# Minibinder variants against 2-iminobutanoate/2-iminopropanoate deaminase

The binder covers a helical surface of 2-iminobutanoate/2-iminopropanoate deaminase, where glutamates and neutral polar residues lie among hydrophobic side chains. All structures here are computed, so every effect on binding is a prediction rather than a measurement.

Target sequence: MKVFSRVTSNERLFMKKEAIYPDTGNKSSAPLSPGIKAGGFIFVSGQVPVDPKTGEIVEGGIEQQTLQTIENISEILEAAGSSLDKVVKCTVFLTDISEFSRMNEVYSSFFCNVPPARSTIEVSKLAIDIKVEIEAVALVD

Starting binder, 83 residues: MKEKYKKTIEREFLKAYKKAKRRALKEGEAIIVIRLVNKEIATKEGEKEMEKLAKKYGAEVELNLTKHGLVTLLTLKKSQINQ

Structure prediction before any mutation:
């Protein structure tokens, strides 16, 4: 009677997690993965408006920061074999909710065809001195 | 560049400019995103056409030729709008 064992093996494979690193990033000792592929999904760590080539926060306001943040999400998704059009959920963290419509101007240029489920909230602080952070969940493929 | 692609660029620029003008009159400044993904448009020639339009209408543009297309951040300040 090994049907139980075979289901357990498939569950273990389905529950297996794989770390995803963007092509331009180095592996870090920090206790996070840029992306995790598991269960038919890719979970993208909150991305920040840091240019991966320079390591610096991009110049400009909420529009420039949102653009870079979405580009960073895209790099992780493409490294996992996915893309922005496969995103099903975003969470947007803003330090100033009055900038919501300006953030949304950039966001909507990328997420317009069946847009993801979304929450947008104001937080008192983000981990670095930035205006926006976005995490995402996407489908594999 | 084929004329149909220049017309597409102009149409999308003018749509963004109208939105930017309305918002800048209300709020003092606006930044509007134009993302054009057509591979015949997302080129150096497309960038030049966008710059030409920006100069013609007195708007500032930040141009990003990326894998996501030609991404333009069009900035318009209230002081730049012809009355």
């Amino acid at each position: 009677m090994k049907v139980f064992s075979r289901v357990t093996s498939n569950e273990r494979l389905f529950m297996k997690k794989e770390a995803i690193y963007p092509d331009t990033g180095n592996k870090s000792s920090a206790p996070l993965s840029p992306g995790i592929k598991a269960g038919g999904f890719i979970f993208v760590s909150g991305q920040v408006p840091v240019d991966p080539k320079t390591g610096e926060i991009v110049e400009g306001g909420i529009e420039q920061q949102t653009l870079q943040t979405i580009e960073n999400i895209s790099e992780i998704l493409e490294a996992a074999g996915s893309s922005l059009d496969k995103v099903v959920k975003c969470t947007v963290f803003l330090t100033d909710i009055s900038e919501f419509s300006r953030m949304n101007e950039v966001y909507s240029s990328f997420f317009c065809n069946v847009p993801p489920a979304r929450s947008t909230i104001e937080v008192s602080k983000l981990a670095i001195d930035i205006k926006v952070e976005i995490e995402a969940v996407a489908l594999v493929d | 560049m084929k004329e149909k692609y220049k017309k597409t660029i102009e149409r999308e620029f003018l749509k963004a400019y109208k939105k930017a003008k309305r918002r800048a009159l209300k709020e003092g400044e606006a930044i509007i995103v134009i993302r054009l993904v057509n591979k015949e448009i997302a080129t150096k020639e497309g960038e030049k056409e966008m710059e030409k339009l920006a100069k013609k209408y007195g708007a500032e543009v930040e141009l990003n030729l990326t894998k996501h297309g030609l991404v333009t951040l069009l900035t318009l300040k209230k002081s730049q709008i012809n009355q």

The binder's first strand lies against target E63, E105, V106, S109 and F110, and its first helix also reaches E105. A loop approaches target S74, E75 and E78, while the third strand covers target Q64 and L67. Every mutation is in the binder, and each mutant is compared with the baseline, the best design up to that point.

## 1. R35L

The R35L change seems to hurt predicted binding. On the first strand, binder R35 hydrogen-bonds to the backbone of target S109 and rests against S109 and F110. Leucine's side chain cannot form that bond, a possible cause, but the mutant cannot be placed reliably on the target.

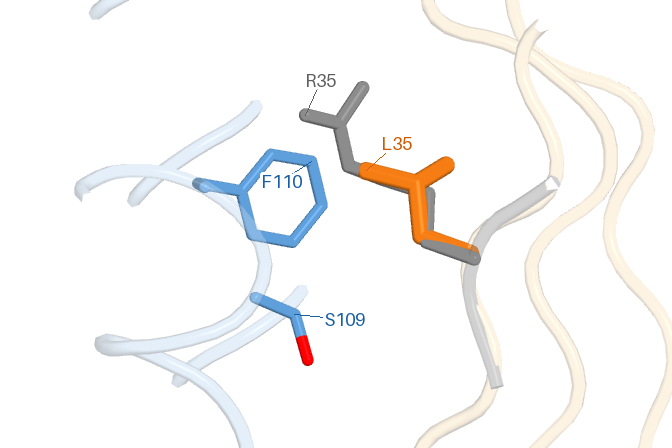
R35L beside target S109 and F110, with the old side chain in gray, the new one in orange and target residues in blue. Each close-up shows one of several predicted models, with close polar atoms joined by dashes; some don't hold up in repeat predictions, and the text doesn't count them.

## 2. K19N

With K19N, the binder is predicted to bind more weakly than the baseline. Binder K19, in the first helix, forms a salt bridge with target E105, whereas the shorter, neutral asparagine makes no lasting contact. Binder H68 gains packing against target S74, apparently too little to replace the charge pair.

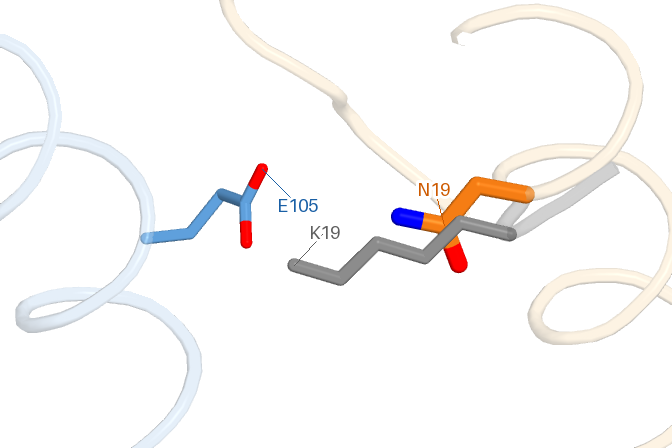
K19N with target E105.

## 3. T66S

Binding-wise, the T66S mutant is predicted to be improved. Binder T66 sits in the loop and only grazes target E71. Serine keeps the hydroxyl, drops the methyl group and has no consistent target contact, so the contacts do not explain the gain. T66S joins the baseline.

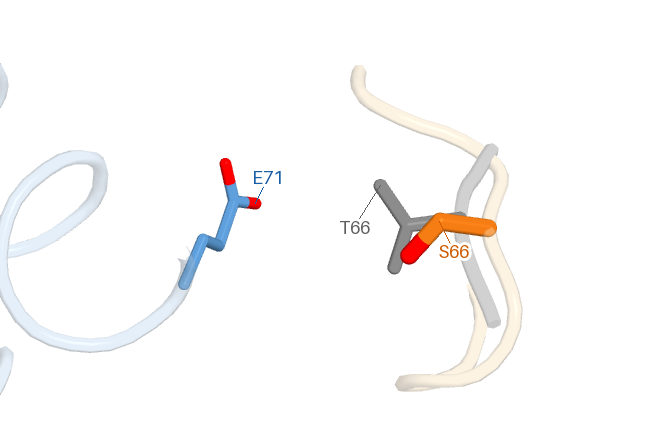
T66S near target E71.

## 4. I32Y

Predicted affinity for the I32Y mutant goes down. Both side chains lie against target E105 from the first strand. With tyrosine, however, E105 loses its salt bridges to binder K19 and R23 and its hydrogen bond to the backbone of binder V33. The bulky ring probably disturbs this cluster.

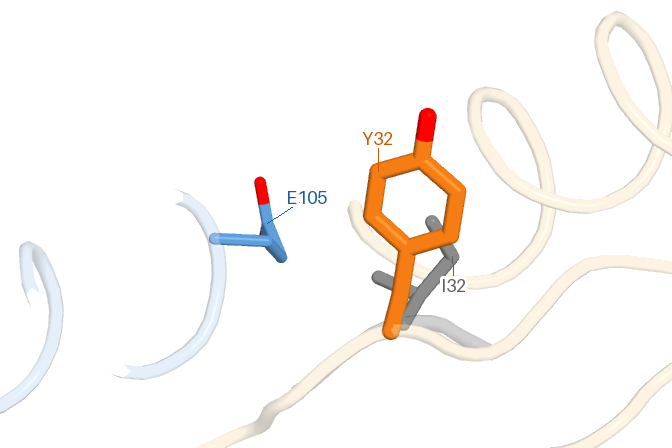
I32Y beside target E105.

## 5. I32H

The binder with I32H is a weaker predicted hit than the baseline. Histidine keeps the packing against target E105 and adds a hydrogen bond to it, but binder K19's salt bridge and V33's backbone bond disappear. As with tyrosine, a ring here seems to cost its neighbors more than it contributes.

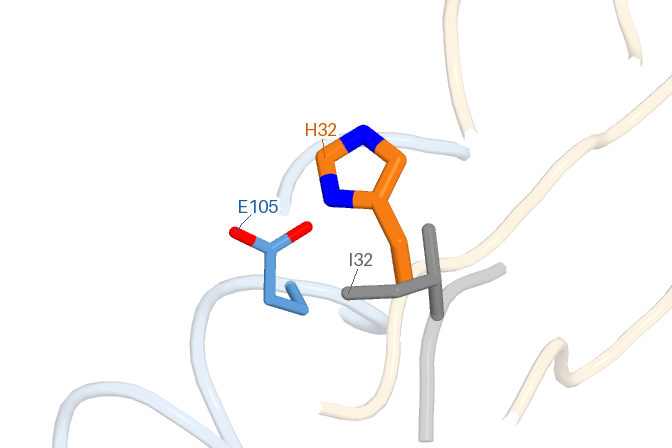
I32H beside target E105.

## 6. K19A

The K19A change seems to weaken modeled binding. Alanine gives up the salt bridge to target E105 and puts nothing in its place. Since alanine suits helices well and asparagine also falls short, the missing long, positively charged side chain is the likely common cause.

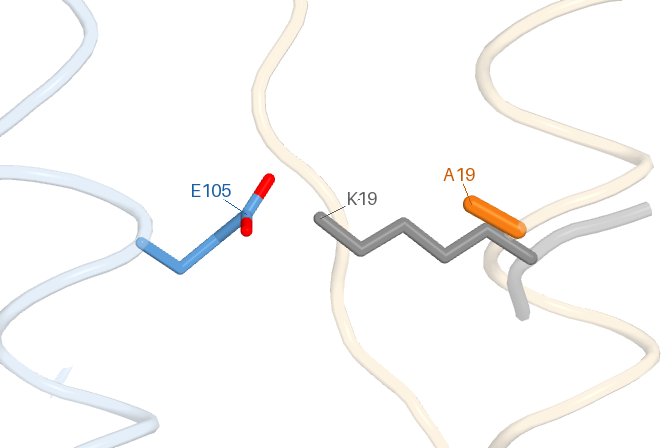
K19A with target E105.

## 7. N64A

With N64A, the binder is expected to bind less tightly than the baseline. Neither asparagine nor alanine at this second-strand position holds a stable contact with the target in this comparison, which leaves the loss unexplained.

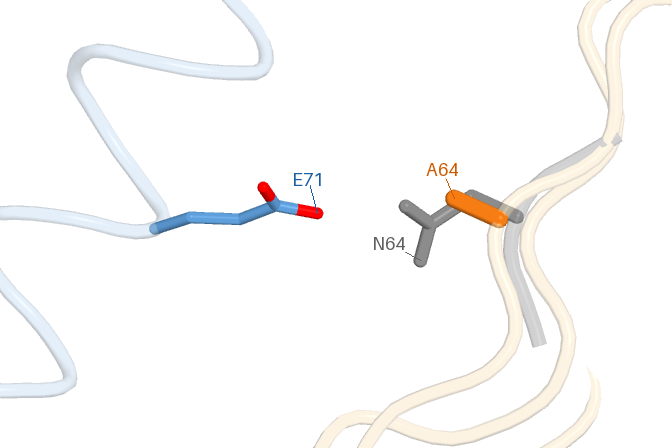
N64A with target E71.

## 8. R35F

In predicted binding, the R35F mutant is severely impaired. No dependable bound arrangement emerges. Phenylalanine lacks arginine's means of hydrogen-bonding to the target S109 backbone, and its rigid ring may also fit poorly where the flexible arginine lies against target F110.

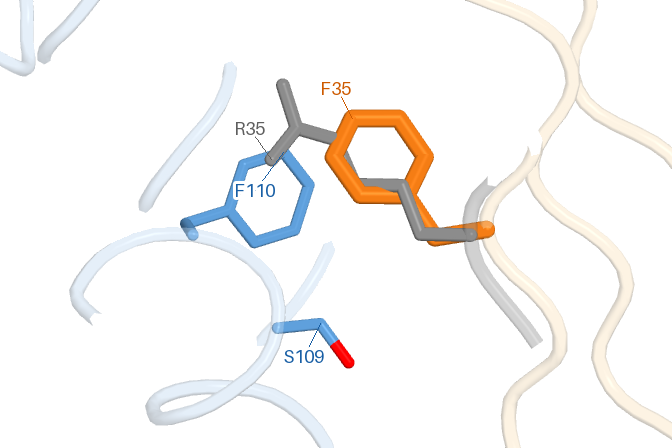
R35F beside target S109 and F110.

## 9. R35N

Predicted affinity for the R35N mutant drops. Asparagine only brushes target S109 and F110, and the bond to the S109 backbone is gone. Its amide can donate hydrogen bonds, so polarity seems insufficient without arginine's reach.

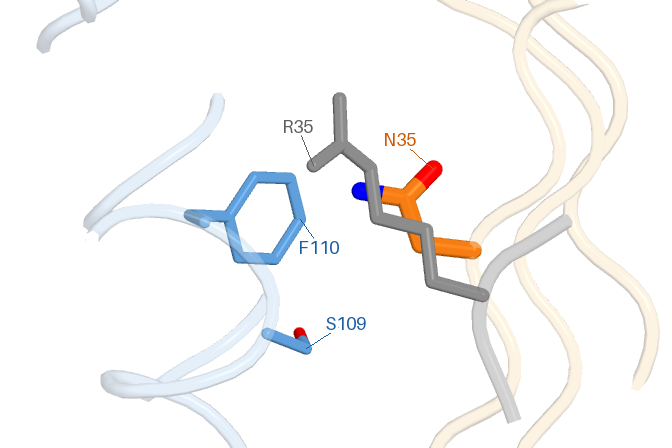
R35N beside target S109 and F110.

## 10. L73H

The binder with L73H is modeled as a far weaker hit than the baseline. Binder L73, on the third strand, sits against target Q64, whereas the mutant's position on the target is uncertain. A polar, flat imidazole may be a poor substitute for leucine's nonpolar packing.

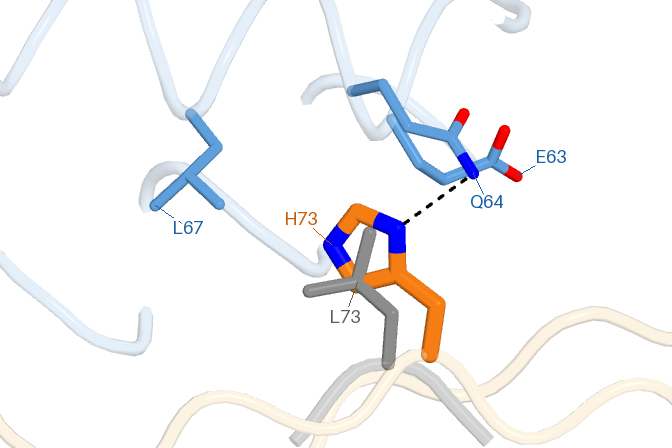
L73H with target E63, Q64 and L67.

## 11. R23K

The R23K change seems to do little to predicted binding. Binder R23, in the first helix, forms a salt bridge with target E105 that lysine does not maintain, despite its matching charge. This bridge may matter less than binder K19's, or the retained charge may still help at a distance. The baseline keeps R23.

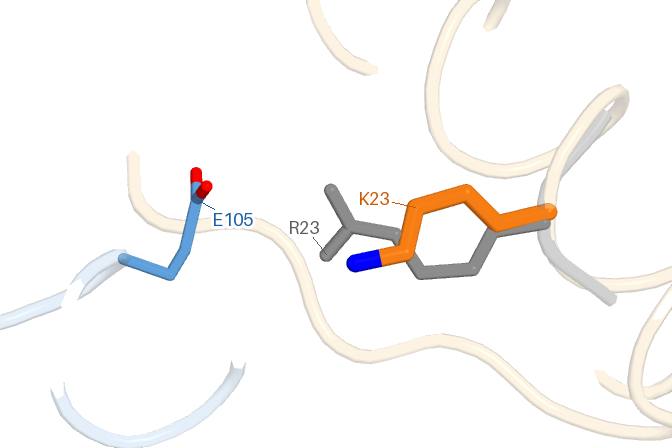
R23K with target E105.

## 12. E62I

With E62I, computed binding is weaker than the baseline's. From the second strand, binder E62 hydrogen-bonds to target Q64, which the nonpolar isoleucine hardly reaches. The backbone bond from binder V33 to target E105 also disappears, so either loss could contribute.

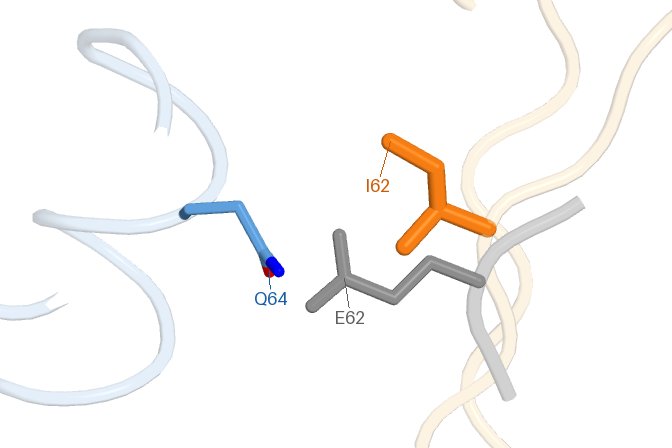
E62I beside target Q64.

## 13. H68N

Binding-wise, the H68N mutant is predicted to be greatly improved. In the loop, binder H68 hydrogen-bonds to target S74 and leans on target F110. Asparagine keeps both interactions and adds packing and a hydrogen bond with target E71. Binder S66 now also bonds to E71, while binder K67 loses its salt bridge to target E78.

The compact amide plausibly lets the loop settle around target E71, outweighing the lost charge pair. H68N joins T66S in the baseline.

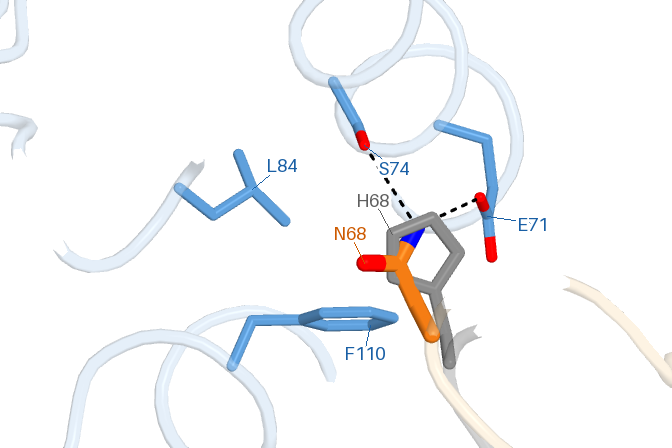
H68N among target E71, S74, L84 and F110.

## 14. K77R

Predicted affinity for the K77R mutant stays about the same. Neither residue at this third-strand position engages the target consistently, and both are positively charged, which fits the neutral result. The baseline keeps K77.

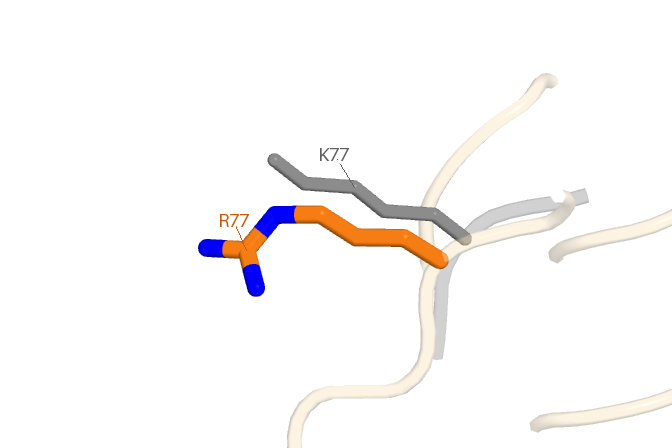
K77R, with no target residue close enough to be drawn.

## 15. I32V

The binder with I32V is a predicted hit comparable to the baseline. Valine is one carbon smaller and only skims target E105, but the surrounding bonds survive. Unlike the rings, a small branched side chain appears to leave room for them. The baseline keeps I32.

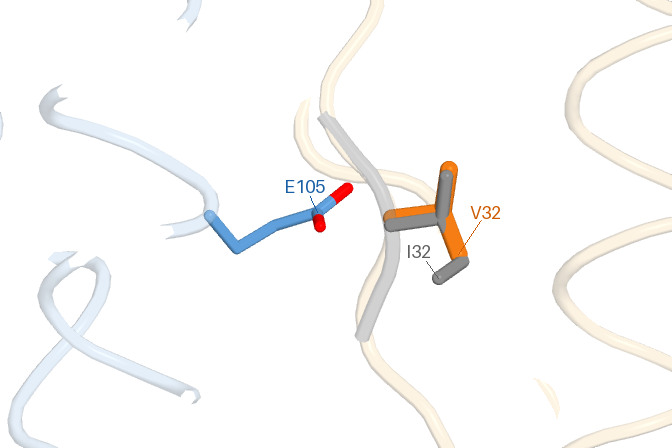
I32V beside target E105.

## 16. R35M

The R35M change seems to hurt computed binding. Methionine preserves packing against target S109 and F110 but cannot make arginine's bond to the S109 backbone. Binder V71 gains contact with target F110, while binder V33 loses its backbone bond to target E105 and binder N68 its packing against target E71. Length and packing alone appear unable to replace arginine.

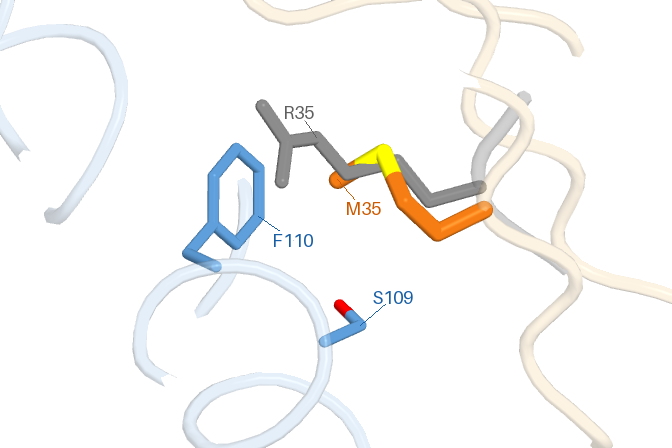
R35M beside target S109 and F110.

## 17. V33A

With V33A, the binder is predicted to bind more strongly than the baseline. On the first strand, alanine retains valine's backbone bond to target E105 and its packing against target E105 and V106. Binder V71 now also meets target F110, suggesting that the smaller side chain lets the sheet sit closer. V33A is carried forward.

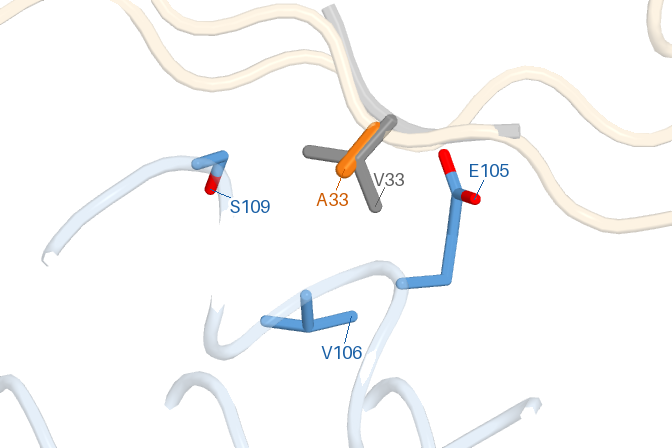
V33A with target E105, V106 and S109.

## What this target wants from a binder

The best design overall combines T66S, H68N and V33A. It has a confidently modeled interface and is predicted to bind far better than the start.

Final sequence: MKEKYKKTIEREFLKAYKKAKRRALKEGEAIIAIRLVNKEIATKEGEKEMEKLAKKYGAEVELNLSKNGLVTLLTLKKSQINQ

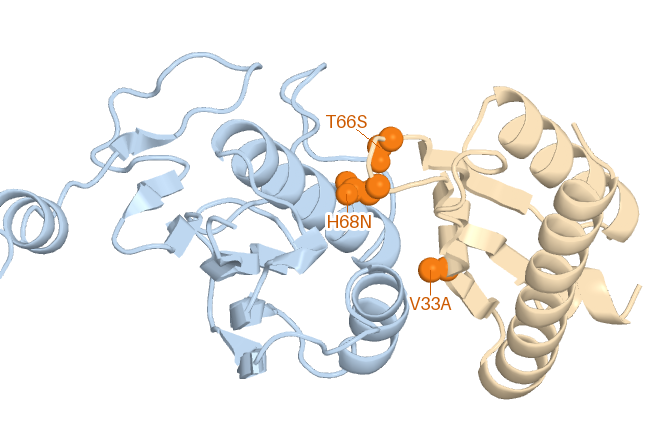
The whole final complex, with the target in pale blue, the binder in pale orange and side chains that differ from the start as orange spheres.

The predictions favor a binder that surrounds target E105, with salt bridges from binder K19 and R23, packing from position 32 and a backbone hydrogen bond from position 33. Binder position 19 prefers lysine to short neutral residues, while 23 tolerates lysine. Position 32 accepts isoleucine or valine, and 33 prefers alanine to valine. At binder position 35, arginine outperforms every replacement tried, probably because it both packs against target S109 and F110 and bonds to the S109 backbone.

In the loop, the predictions favor small polar side chains: binder N68 bonds to target E71 and S74 and brings the largest gain, with binder S66 also bonding to E71. On the neighboring strands, they favor binder E62 as a hydrogen-bond partner for target Q64, and nonpolar binder L73 against target E63, Q64 and L67. Binder N64 also appears worth keeping, and in the final complex both it and binder V71 rest against target L67.

The changes to avoid, on these predictions, are rings at binder positions 32, 35 and 73, loss of the charge at 19, and hydrophobic replacements for the hydrogen-bonding side chains at 35 and 62.